# Nanobody design against a Flavobacteriales PsbP C-terminal domain-containing protein

Target sequence: MKIKLTTLLLLFISTTLCAQEDWQTFEKDNYSINFPADWVYSDYKPKPTVAFMLYSPEASQKEDLYRESINLTIEELSSADYTLDQYTELVLDQVKKKIPAAKMITALPVSIGDIDAANIVWSADFGNGTVLQFNQLFAIKDRIAYVLTFTSTEAEYNEYIEDVTKTLNSFKFTK

Starting nanobody, numbered sequentially like the target: DVQLVESGGGLVQPGGSLRLSCAASESISGFRFLAWYRQGPGEQRELVAVILRSGYTTYADSVKGRFTISRDNAKNMVYLLMSNLRPEDTAVYYCNRGASRPWGQGTQVTVSS

Here is the predicted structure of the unmutated complex.
Amino acid sequence: MKIKLTTLLLLFISTTLCAQEDWQTFEKDNYSINFPADWVYSDYKPKPTVAFMLYSPEASQKEDLYRESINLTIEELSSADYTLDQYTELVLDQVKKKIPAAKMITALPVSIGDIDAANIVWSADFGNGTVLQFNQLFAIKDRIAYVLTFTSTEAEYNEYIEDVTKTLNSFKFTK
Amino acid sequence: DVQLVESGGGLVQPGGSLRLSCAASESISGFRFLAWYRQGPGEQRELVAVILRSGYTTYADSVKGRFTISRDNAKNMVYLLMSNLRPEDTAVYYCNRGASRPWGQGTQVTVSS
């Protein structure tokens, strides 16, 4: 048999096996999260509170220069135990004050296991002609705020949201 | 813990209306979320409506335009006004300040001809 036919068979088999690869898992001392096999984990910390970054595949980028990301921020709360209601109010008030163009799209109560959490989706035009859209999942555990944030352009948001939703919903506390 | 007690359920014909009530044992004025959920026979509990402290509301697509959530902070009450009821609205209805425990006993709504 000619090399072309053998190579074609191997490529079909390899492609099929690669298409069935499982999602990746990141695990830390007290939490874990699953994300798609073709997303890229980074421990780059643009701010001290950022625990990690997940970036969309480079092959998915279009002419816009924005690369979609999910980050986790972890922040110890400096005062007495905030309730989720108090923390959610602070987050929403700060967005309204600092980003007048912000528009809240949804805000829903959700849970992470037995812990109450909040899911907030909002968008904003930051004045450069690109509208960004954010999907945030956050909870307070042991006086620590955990905030997952998906960021994309508004135009690209729906392309990613199915996998992003699975990623956010996979977040769990392990102790 | 805050106790939330549902009432106002009953048997109603298709196209009919009911108003559900939820009485809180403590002040609800600081609650960011207040919500109604329902659980039909053999189904998982699902979110029906949410009202924020600001008054902003969100509804499940299946009830949008037919149901209205409201809150009365002075009376510590949450309401669900249900109109144009359908057989698929038959469920036990629960109110909650979040998405997790504790849950009340709920109130049964049955839509049947």
């Amino acid at each position: 048999m000619k090399i072309k036919l053998t190579t074609l068979l191997l490529l079909f088999i390899s492609t099929t096996l690669c298409a069935q690869e499982d999602w990746q898992t990141f695990e830390k001392d007290n939490y874990s999260i699953n994300f798609p096999a073709d997303w890229v984990y980074s421990d780059y910390k643009p701010k001290p509170t950022v625990a990690f970054m997940l970036y969309s595949p480079e092959a998915s980028q279009k002419e816009d220069l924005y690369r979609e990301s999910i980050n986790l921020t972890i922040e110890e709360l400096s005062s007495a135990d905030y309730t989720l209601d108090q923390y959610t109010e602070l987050v929403l008030d700060q967005v309204k004050k600092k980003i007048p163009a912000a528009k809240m799209i949804t805000a829903l109560p959700v849970s992470i296991g037995d812990i109450d959490a909040a899911n907030i989706v909002w968008s904003a035009d930051f004045g450069n002609g690109t509208v960004l859209q954010f999907n945030q999942l956050f909870a307070i555990k042991d006086r620590i705020a955990y905030v997952l944030t998906f960021t994309s352009t508004e135009a690209e948001y729906n392309e990613y949201i199915e996998d992003v939703t699975k990623t956010l919903n996979s977040f769990k506390f392990t102790k | 813990d805050v106790q939330l007690v549902e009432s106002g359920g009953g048997l109603v014909q298709p196209g009919g209306s009911l108003r559900l009530s939820c009485a809180a044992s403590e002040s609800i004025s600081g609650f960011r979320f207040l919500a109604w959920y329902r659980q039909g026979p053999g189904e998982q509990r699902e979110l029906v409506a949410v009202i924020l402290r600001s008054g902003y509301t969100t509804y499940a697509d299946s009830v949008k335009g037919r149901f209205t959530i409201s809150r009365d902070n002075a009376k510590n009450m949450v309401y669900l006004l249900m109109s144009n009821l359908r057989p698929e609205d038959t469920a036990v209805y629960y109110c909650n300040r979040g998405a997790s425990r504790p849950w009340g006993q709920g109130t049964q709504v049955t839509v049947s001809s």

All structures and binding effects described here were computed, and none was measured.

## The binder's loops along the target's helix and strands

Step 1 changed the binder's glycine 30 to proline and leucine 52 to serine, and binding was predicted to weaken greatly. In the starting design, Gly30 in CDR1 grazed the target's Asp85, while Leu52 in CDR2 rested on its Met104 and Ala107. The variant had no reliable pose. A stiffened loop or lost hydrophobic contact could have been responsible.

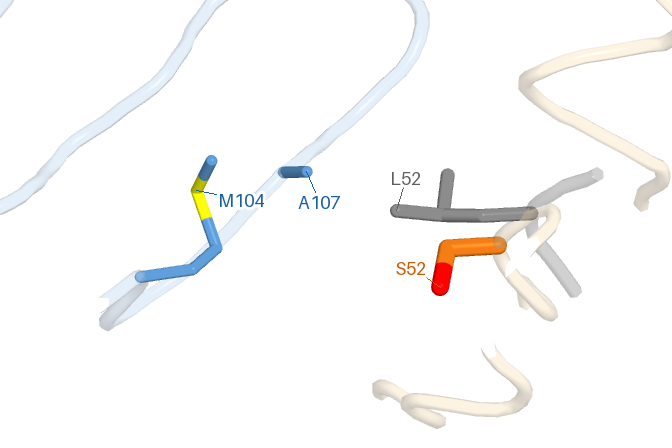
Leucine 52 to serine beside the target's Met104 and Ala107, with the old side chain gray, the new one orange and target residues blue. Each close-up shows one of several predicted models, with close polar atoms joined by dashes; a bond that most other predictions lack is treated as absent in the text.

In step 2, with phenylalanine 31 to histidine, predicted binding dropped sharply. The binder's Phe31 had only brushed the target's Asp85, so its contacts did not explain why the variant failed to dock convincingly.

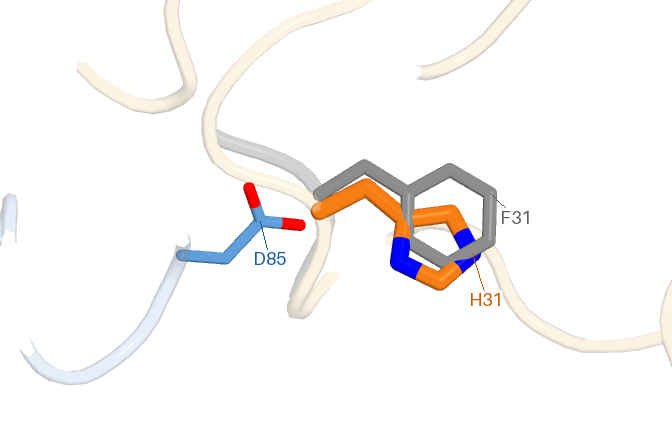
Phenylalanine 31 to histidine near the target's Asp85.

Given serine 100 to asparagine in step 3, the binder was expected to bind far worse. Ser100 in CDR3 had hydrogen-bonded to the target's Asp116, including through its own backbone. No dependable pose emerged, perhaps because the amide did not suit that geometry.

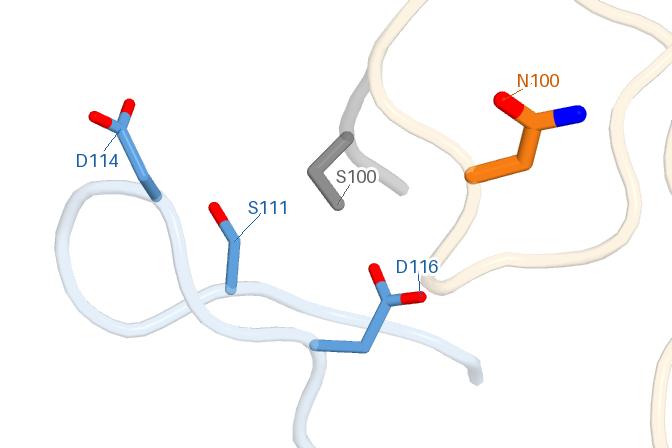
Serine 100 to asparagine, overlaid on the earlier pose, with the target's Ser111, Asp114 and Asp116.

Step 4 tried arginine 53 to tyrosine, and the modelled hold was much looser than that of the running best, still the starting design. Arg53 in CDR2 had formed a salt bridge with the target's helical Glu89. Losing the positive charge may explain why the variant's placement became uncertain.

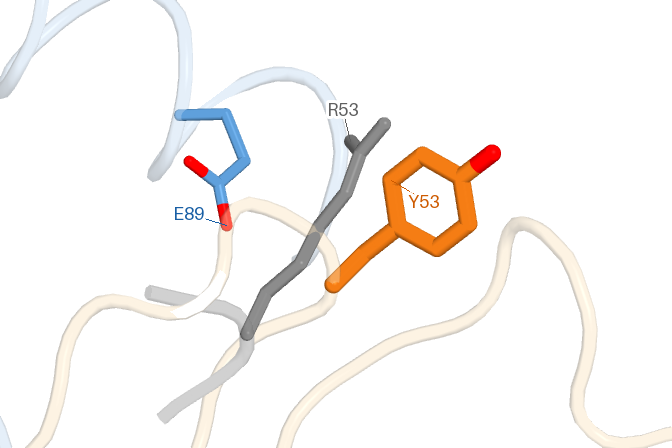
Arginine 53 to tyrosine beside the target's Glu89.

For step 5, arginine 53 to lysine with tyrosine 56 to phenylalanine, the predicted call was better, and this became the running best. Lys53 kept the bridge to the target's Glu89. Tyr56 had touched the target's Met104 and hydrogen-bonded to its Ile105 backbone; Phe56 gave up that bond but lay across Met104, Ile105 and Thr106, a stretch that plausibly suits a nonpolar ring. The binder's Phe33 also reached the target's Thr88, and its Thr58 gained a hydrogen bond to the target's Ala107 backbone. This step alone could not apportion the credit.

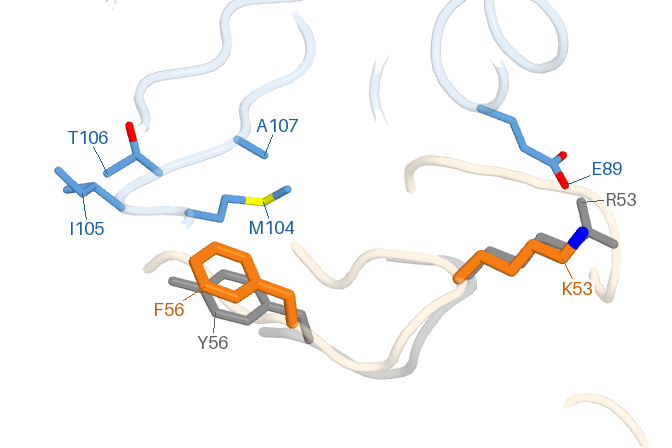
Tyrosine 56 to phenylalanine and arginine 53 to lysine, with the target's Glu89 and Met104 through Ala107.

The computed binding call for step 6, phenylalanine 33 to leucine with phenylalanine 56 to proline, was a large loss. The binder's Phe33 had covered the target's Thr88, Ala107, Leu108, Pro109 and Ala118, and Phe56 the adjoining stretch of strand. The variant found no trustworthy pose. Removing both rings probably stripped away much of the packing, and proline may also have distorted CDR2.

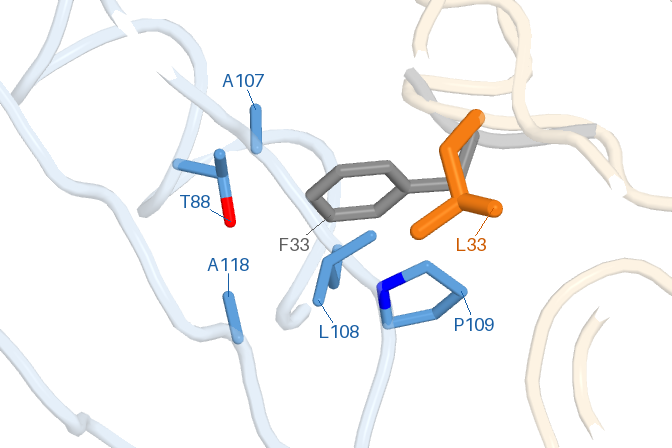
Phenylalanine 33 to leucine, overlaid on the earlier pose, with the target's Thr88, Ala107, Leu108, Pro109 and Ala118.

## CDR3 and the target's aspartates

Step 7 changed serine 100 to arginine, which was predicted to strengthen binding and was carried forward. Where serine had hydrogen-bonded to the target's Asp116, arginine formed a salt bridge with it, lay against Ser111 and Asp114, and hydrogen-bonded to the Asp114 backbone. A long, positive side chain seemed to suit this acidic patch in a way the shorter, neutral asparagine had not.

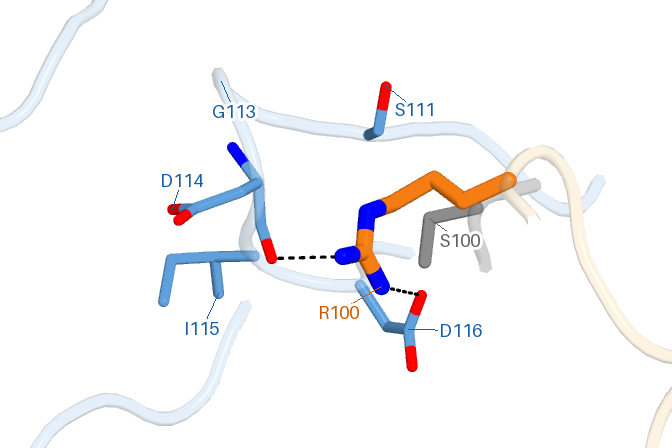
Serine 100 to arginine among the target's Ser111, Asp114 and Asp116.

With arginine 97 to asparagine in step 8, modelled binding fell steeply. The binder's Arg97 had paired with the target's Asp85, whereas Asn97 made no lasting contact. The binder's Ala99 also lost the target's Pro109, and its Arg100 lost Ser111, suggesting a disturbance across CDR3 beyond the one salt bridge.

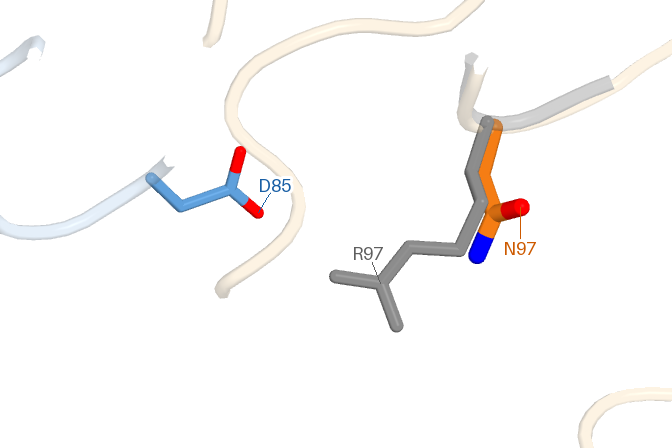
Arginine 97 to asparagine near the target's Asp85.

## The helix face at Asp85, Thr88 and Glu89

Given arginine 32 to leucine in step 9, the binder was expected to bind better, and this became the running best. Leu32 in CDR1 retained the backbone hydrogen bond to the target's Asp85 and the packing on Asp85 and Thr88, but gave up arginine's contact and salt bridge with Glu89. With the binder's Lys53 already pairing with that glutamate, a compact nonpolar group may have been more useful than a second charge.

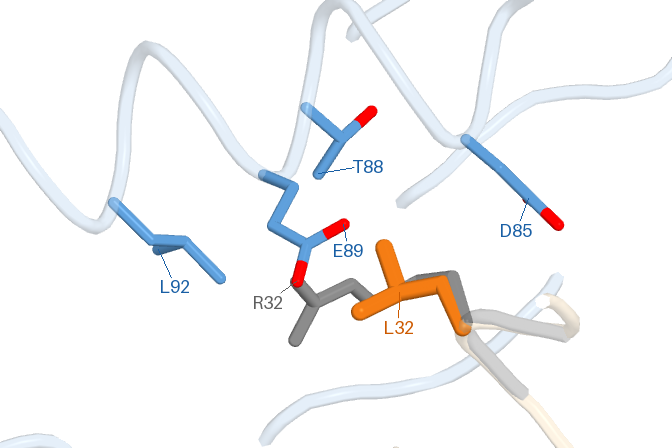
Arginine 32 to leucine against the target's Asp85, Thr88, Glu89 and Leu92.

After step 10, lysine 53 to arginine, the predicted hold was neither firmer nor looser, so lysine stayed. Both residues bridged to the target's Glu89, although only lysine also packed against it. Their equivalence suggested that charge was what mattered, and that Phe56 had supplied the gain in step 5.

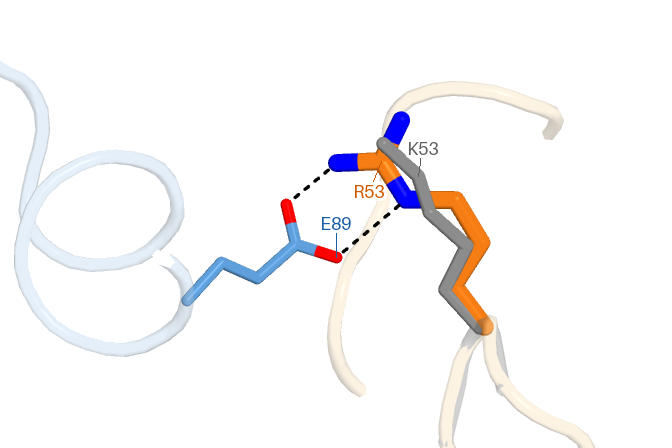
Lysine 53 to arginine beside the target's Glu89.

For step 11, phenylalanine 31 to tyrosine, the computed call was no real difference, and the edit was not kept. Either ring merely grazed the target's Asp85. Set beside the histidine result, this hinted that a large aromatic ring helped shape CDR1.

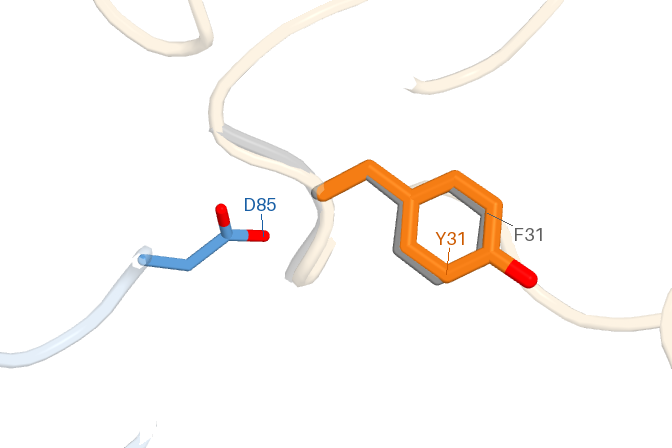
Phenylalanine 31 to tyrosine near the target's Asp85.

The predicted binding call for step 12, phenylalanine 31 to threonine with leucine 32 to arginine, was a heavy loss. Thr31 still only skimmed the target's Asp85, and Arg32 recovered its bridge to Glu89. The binder's Phe33 gained contact with the target's Thr88, but its Arg97 lost the bridge to Asp85. Undoing step 9 presumably cost something, and the size of the drop suggested that losing the ring at 31 did too.

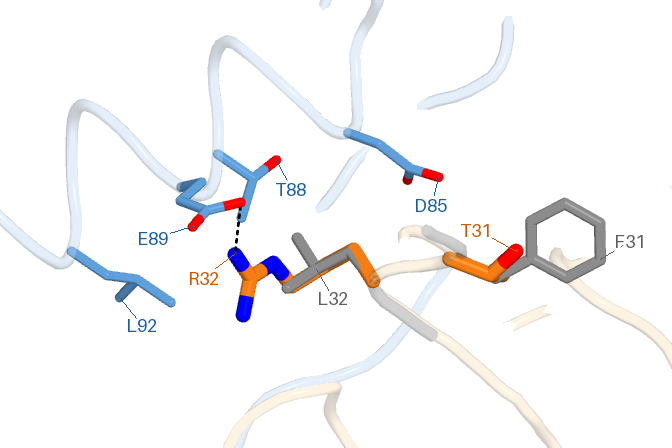
Leucine 32 to arginine and phenylalanine 31 to threonine, with the target's Asp85, Thr88, Glu89 and Leu92.

Step 13 changed arginine 97 to histidine, which was predicted to leave binding about unchanged; arginine was retained. Like asparagine, histidine lost the bridge to the target's Asp85 and made no consistent contact, but this time the neighboring CDR3 contacts survived. The bridge therefore appeared dispensable, at least in this Leu32 background, and loop support may have mattered more.

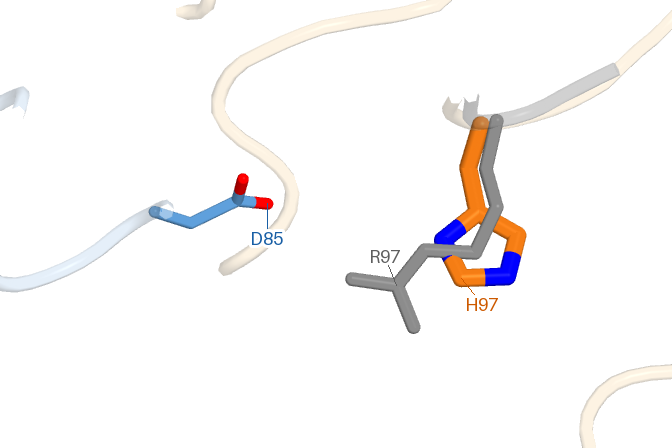
Arginine 97 to histidine near the target's Asp85.

With leucine 32 to isoleucine in step 14, modelled binding stayed level, and leucine remained. Ile32 lacked the backbone hydrogen bond to the target's Asp85 but packed against Asp85, Thr88 and Glu89, while the binder's Phe33 picked up Thr88. Either aliphatic side chain seemed to fit this face.

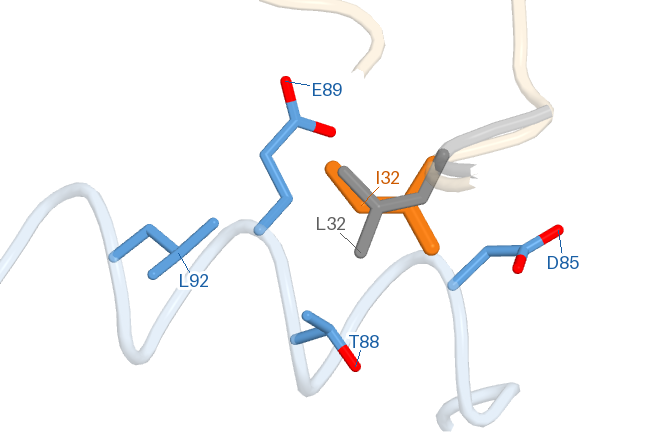
Leucine 32 to isoleucine against the target's Asp85, Thr88, Glu89 and Leu92.

## Around the target's Pro109 and Asp116

Given glycine 98 to tryptophan in step 15, the binder was expected to bind much as before, and the edit was set aside. Gly98 in CDR3 had just reached the target's Pro109, whereas tryptophan lay against Leu84, Pro109 and Asp116. There was apparently room for the ring, but the extra contact brought no predicted benefit.

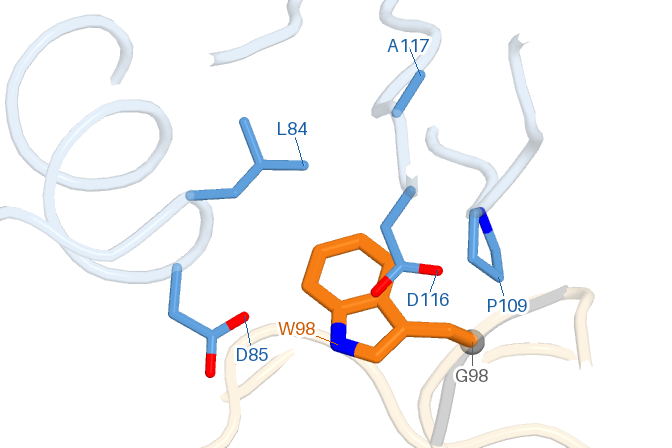
Glycine 98 to tryptophan among the target's Leu84, Asp85, Pro109, Asp116 and Ala117.

After step 16, arginine 101 to histidine, the computed hold was about as firm as the running best's, which stood. Arg101 in CDR3 had no persistent target contact, and histidine only brushed the target's Asp116. The binder's Ala99 lost the target's Val110 and its Arg100 lost the bridge to Asp116, so that bridge alone probably did not account for the gain in step 7.

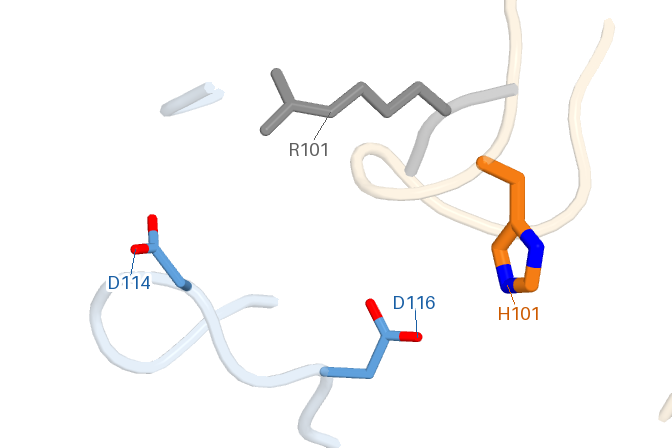
Arginine 101 to histidine near the target's Asp114 and Asp116.

For step 17, phenylalanine 33 to glutamine with leucine 52 to threonine, the predicted call was far worse. Gln33 kept the target's Leu108 and Pro109 but lost Ala107 and Ala118. Thr52 left Met104 and scarcely reached Ala107. The binder's Ala99 also lost the target's Val110, and a new bridge from the binder's Arg101 to the target's Asp116 did not compensate. Polar side chains likely covered this hydrophobic surface poorly, though neither edit was tried alone.

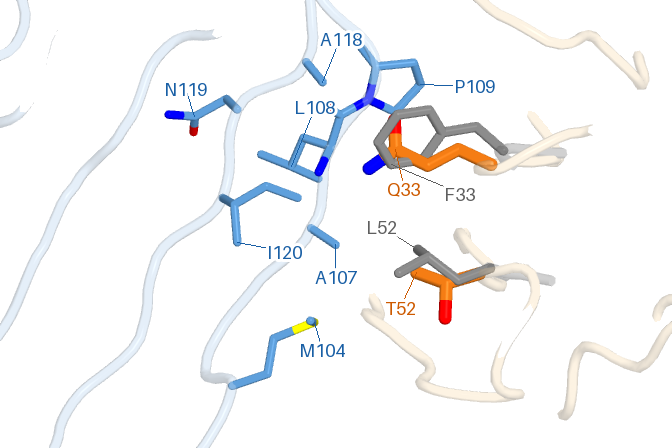
Phenylalanine 33 to glutamine and leucine 52 to threonine, with the target's Met104, Ala107, Leu108, Pro109 and Ala118.

## The interface as a whole

The best design came from step 9 and carried arginine 32 to leucine, arginine 53 to lysine, tyrosine 56 to phenylalanine and serine 100 to arginine. It was predicted to bind far better than the start, with a confidently modelled interface.

Final sequence: DVQLVESGGGLVQPGGSLRLSCAASESISGFLFLAWYRQGPGEQRELVAVILKSGFTTYADSVKGRFTISRDNAKNMVYLLMSNLRPEDTAVYYCNRGARRPWGQGTQVTVSS

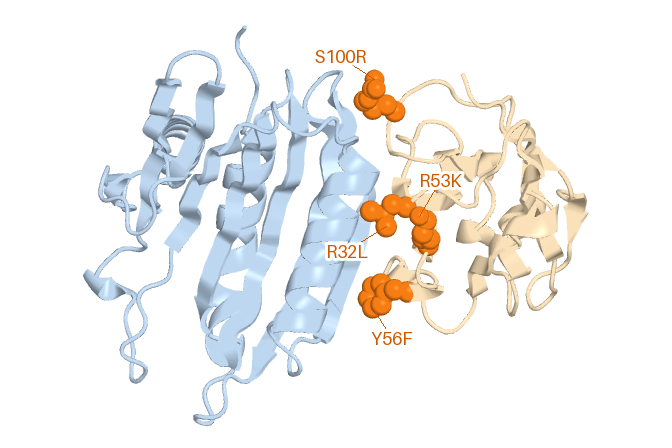
The final complex, with the target pale blue, the binder pale orange and side chains that differ from the start shown as orange spheres.

The predictions favored hydrophobic cover over the target's strand from Met104 to Val110. The binder's Phe33, Leu52 and Phe56 provided it, supported by Leu47, Val50, Thr58 and Ala99. Smaller or polar replacements at 33 and 52, and proline at 30 or 56, appeared only in paired edits, but all those variants were predicted to bind far worse.

Around that core, the predictions favored lysine or arginine at binder position 53 for the target's Glu89, arginine at 100 for its Asp114 and Asp116, and leucine or isoleucine at 32 against its Asp85 and Thr88. They also favored phenylalanine or tyrosine at 31 and arginine or histidine at 97, even where direct contact was slight or absent. They argued against histidine at 31, tyrosine at 53, asparagine at 97 or 100, and trading nonpolar packing for additional salt bridges.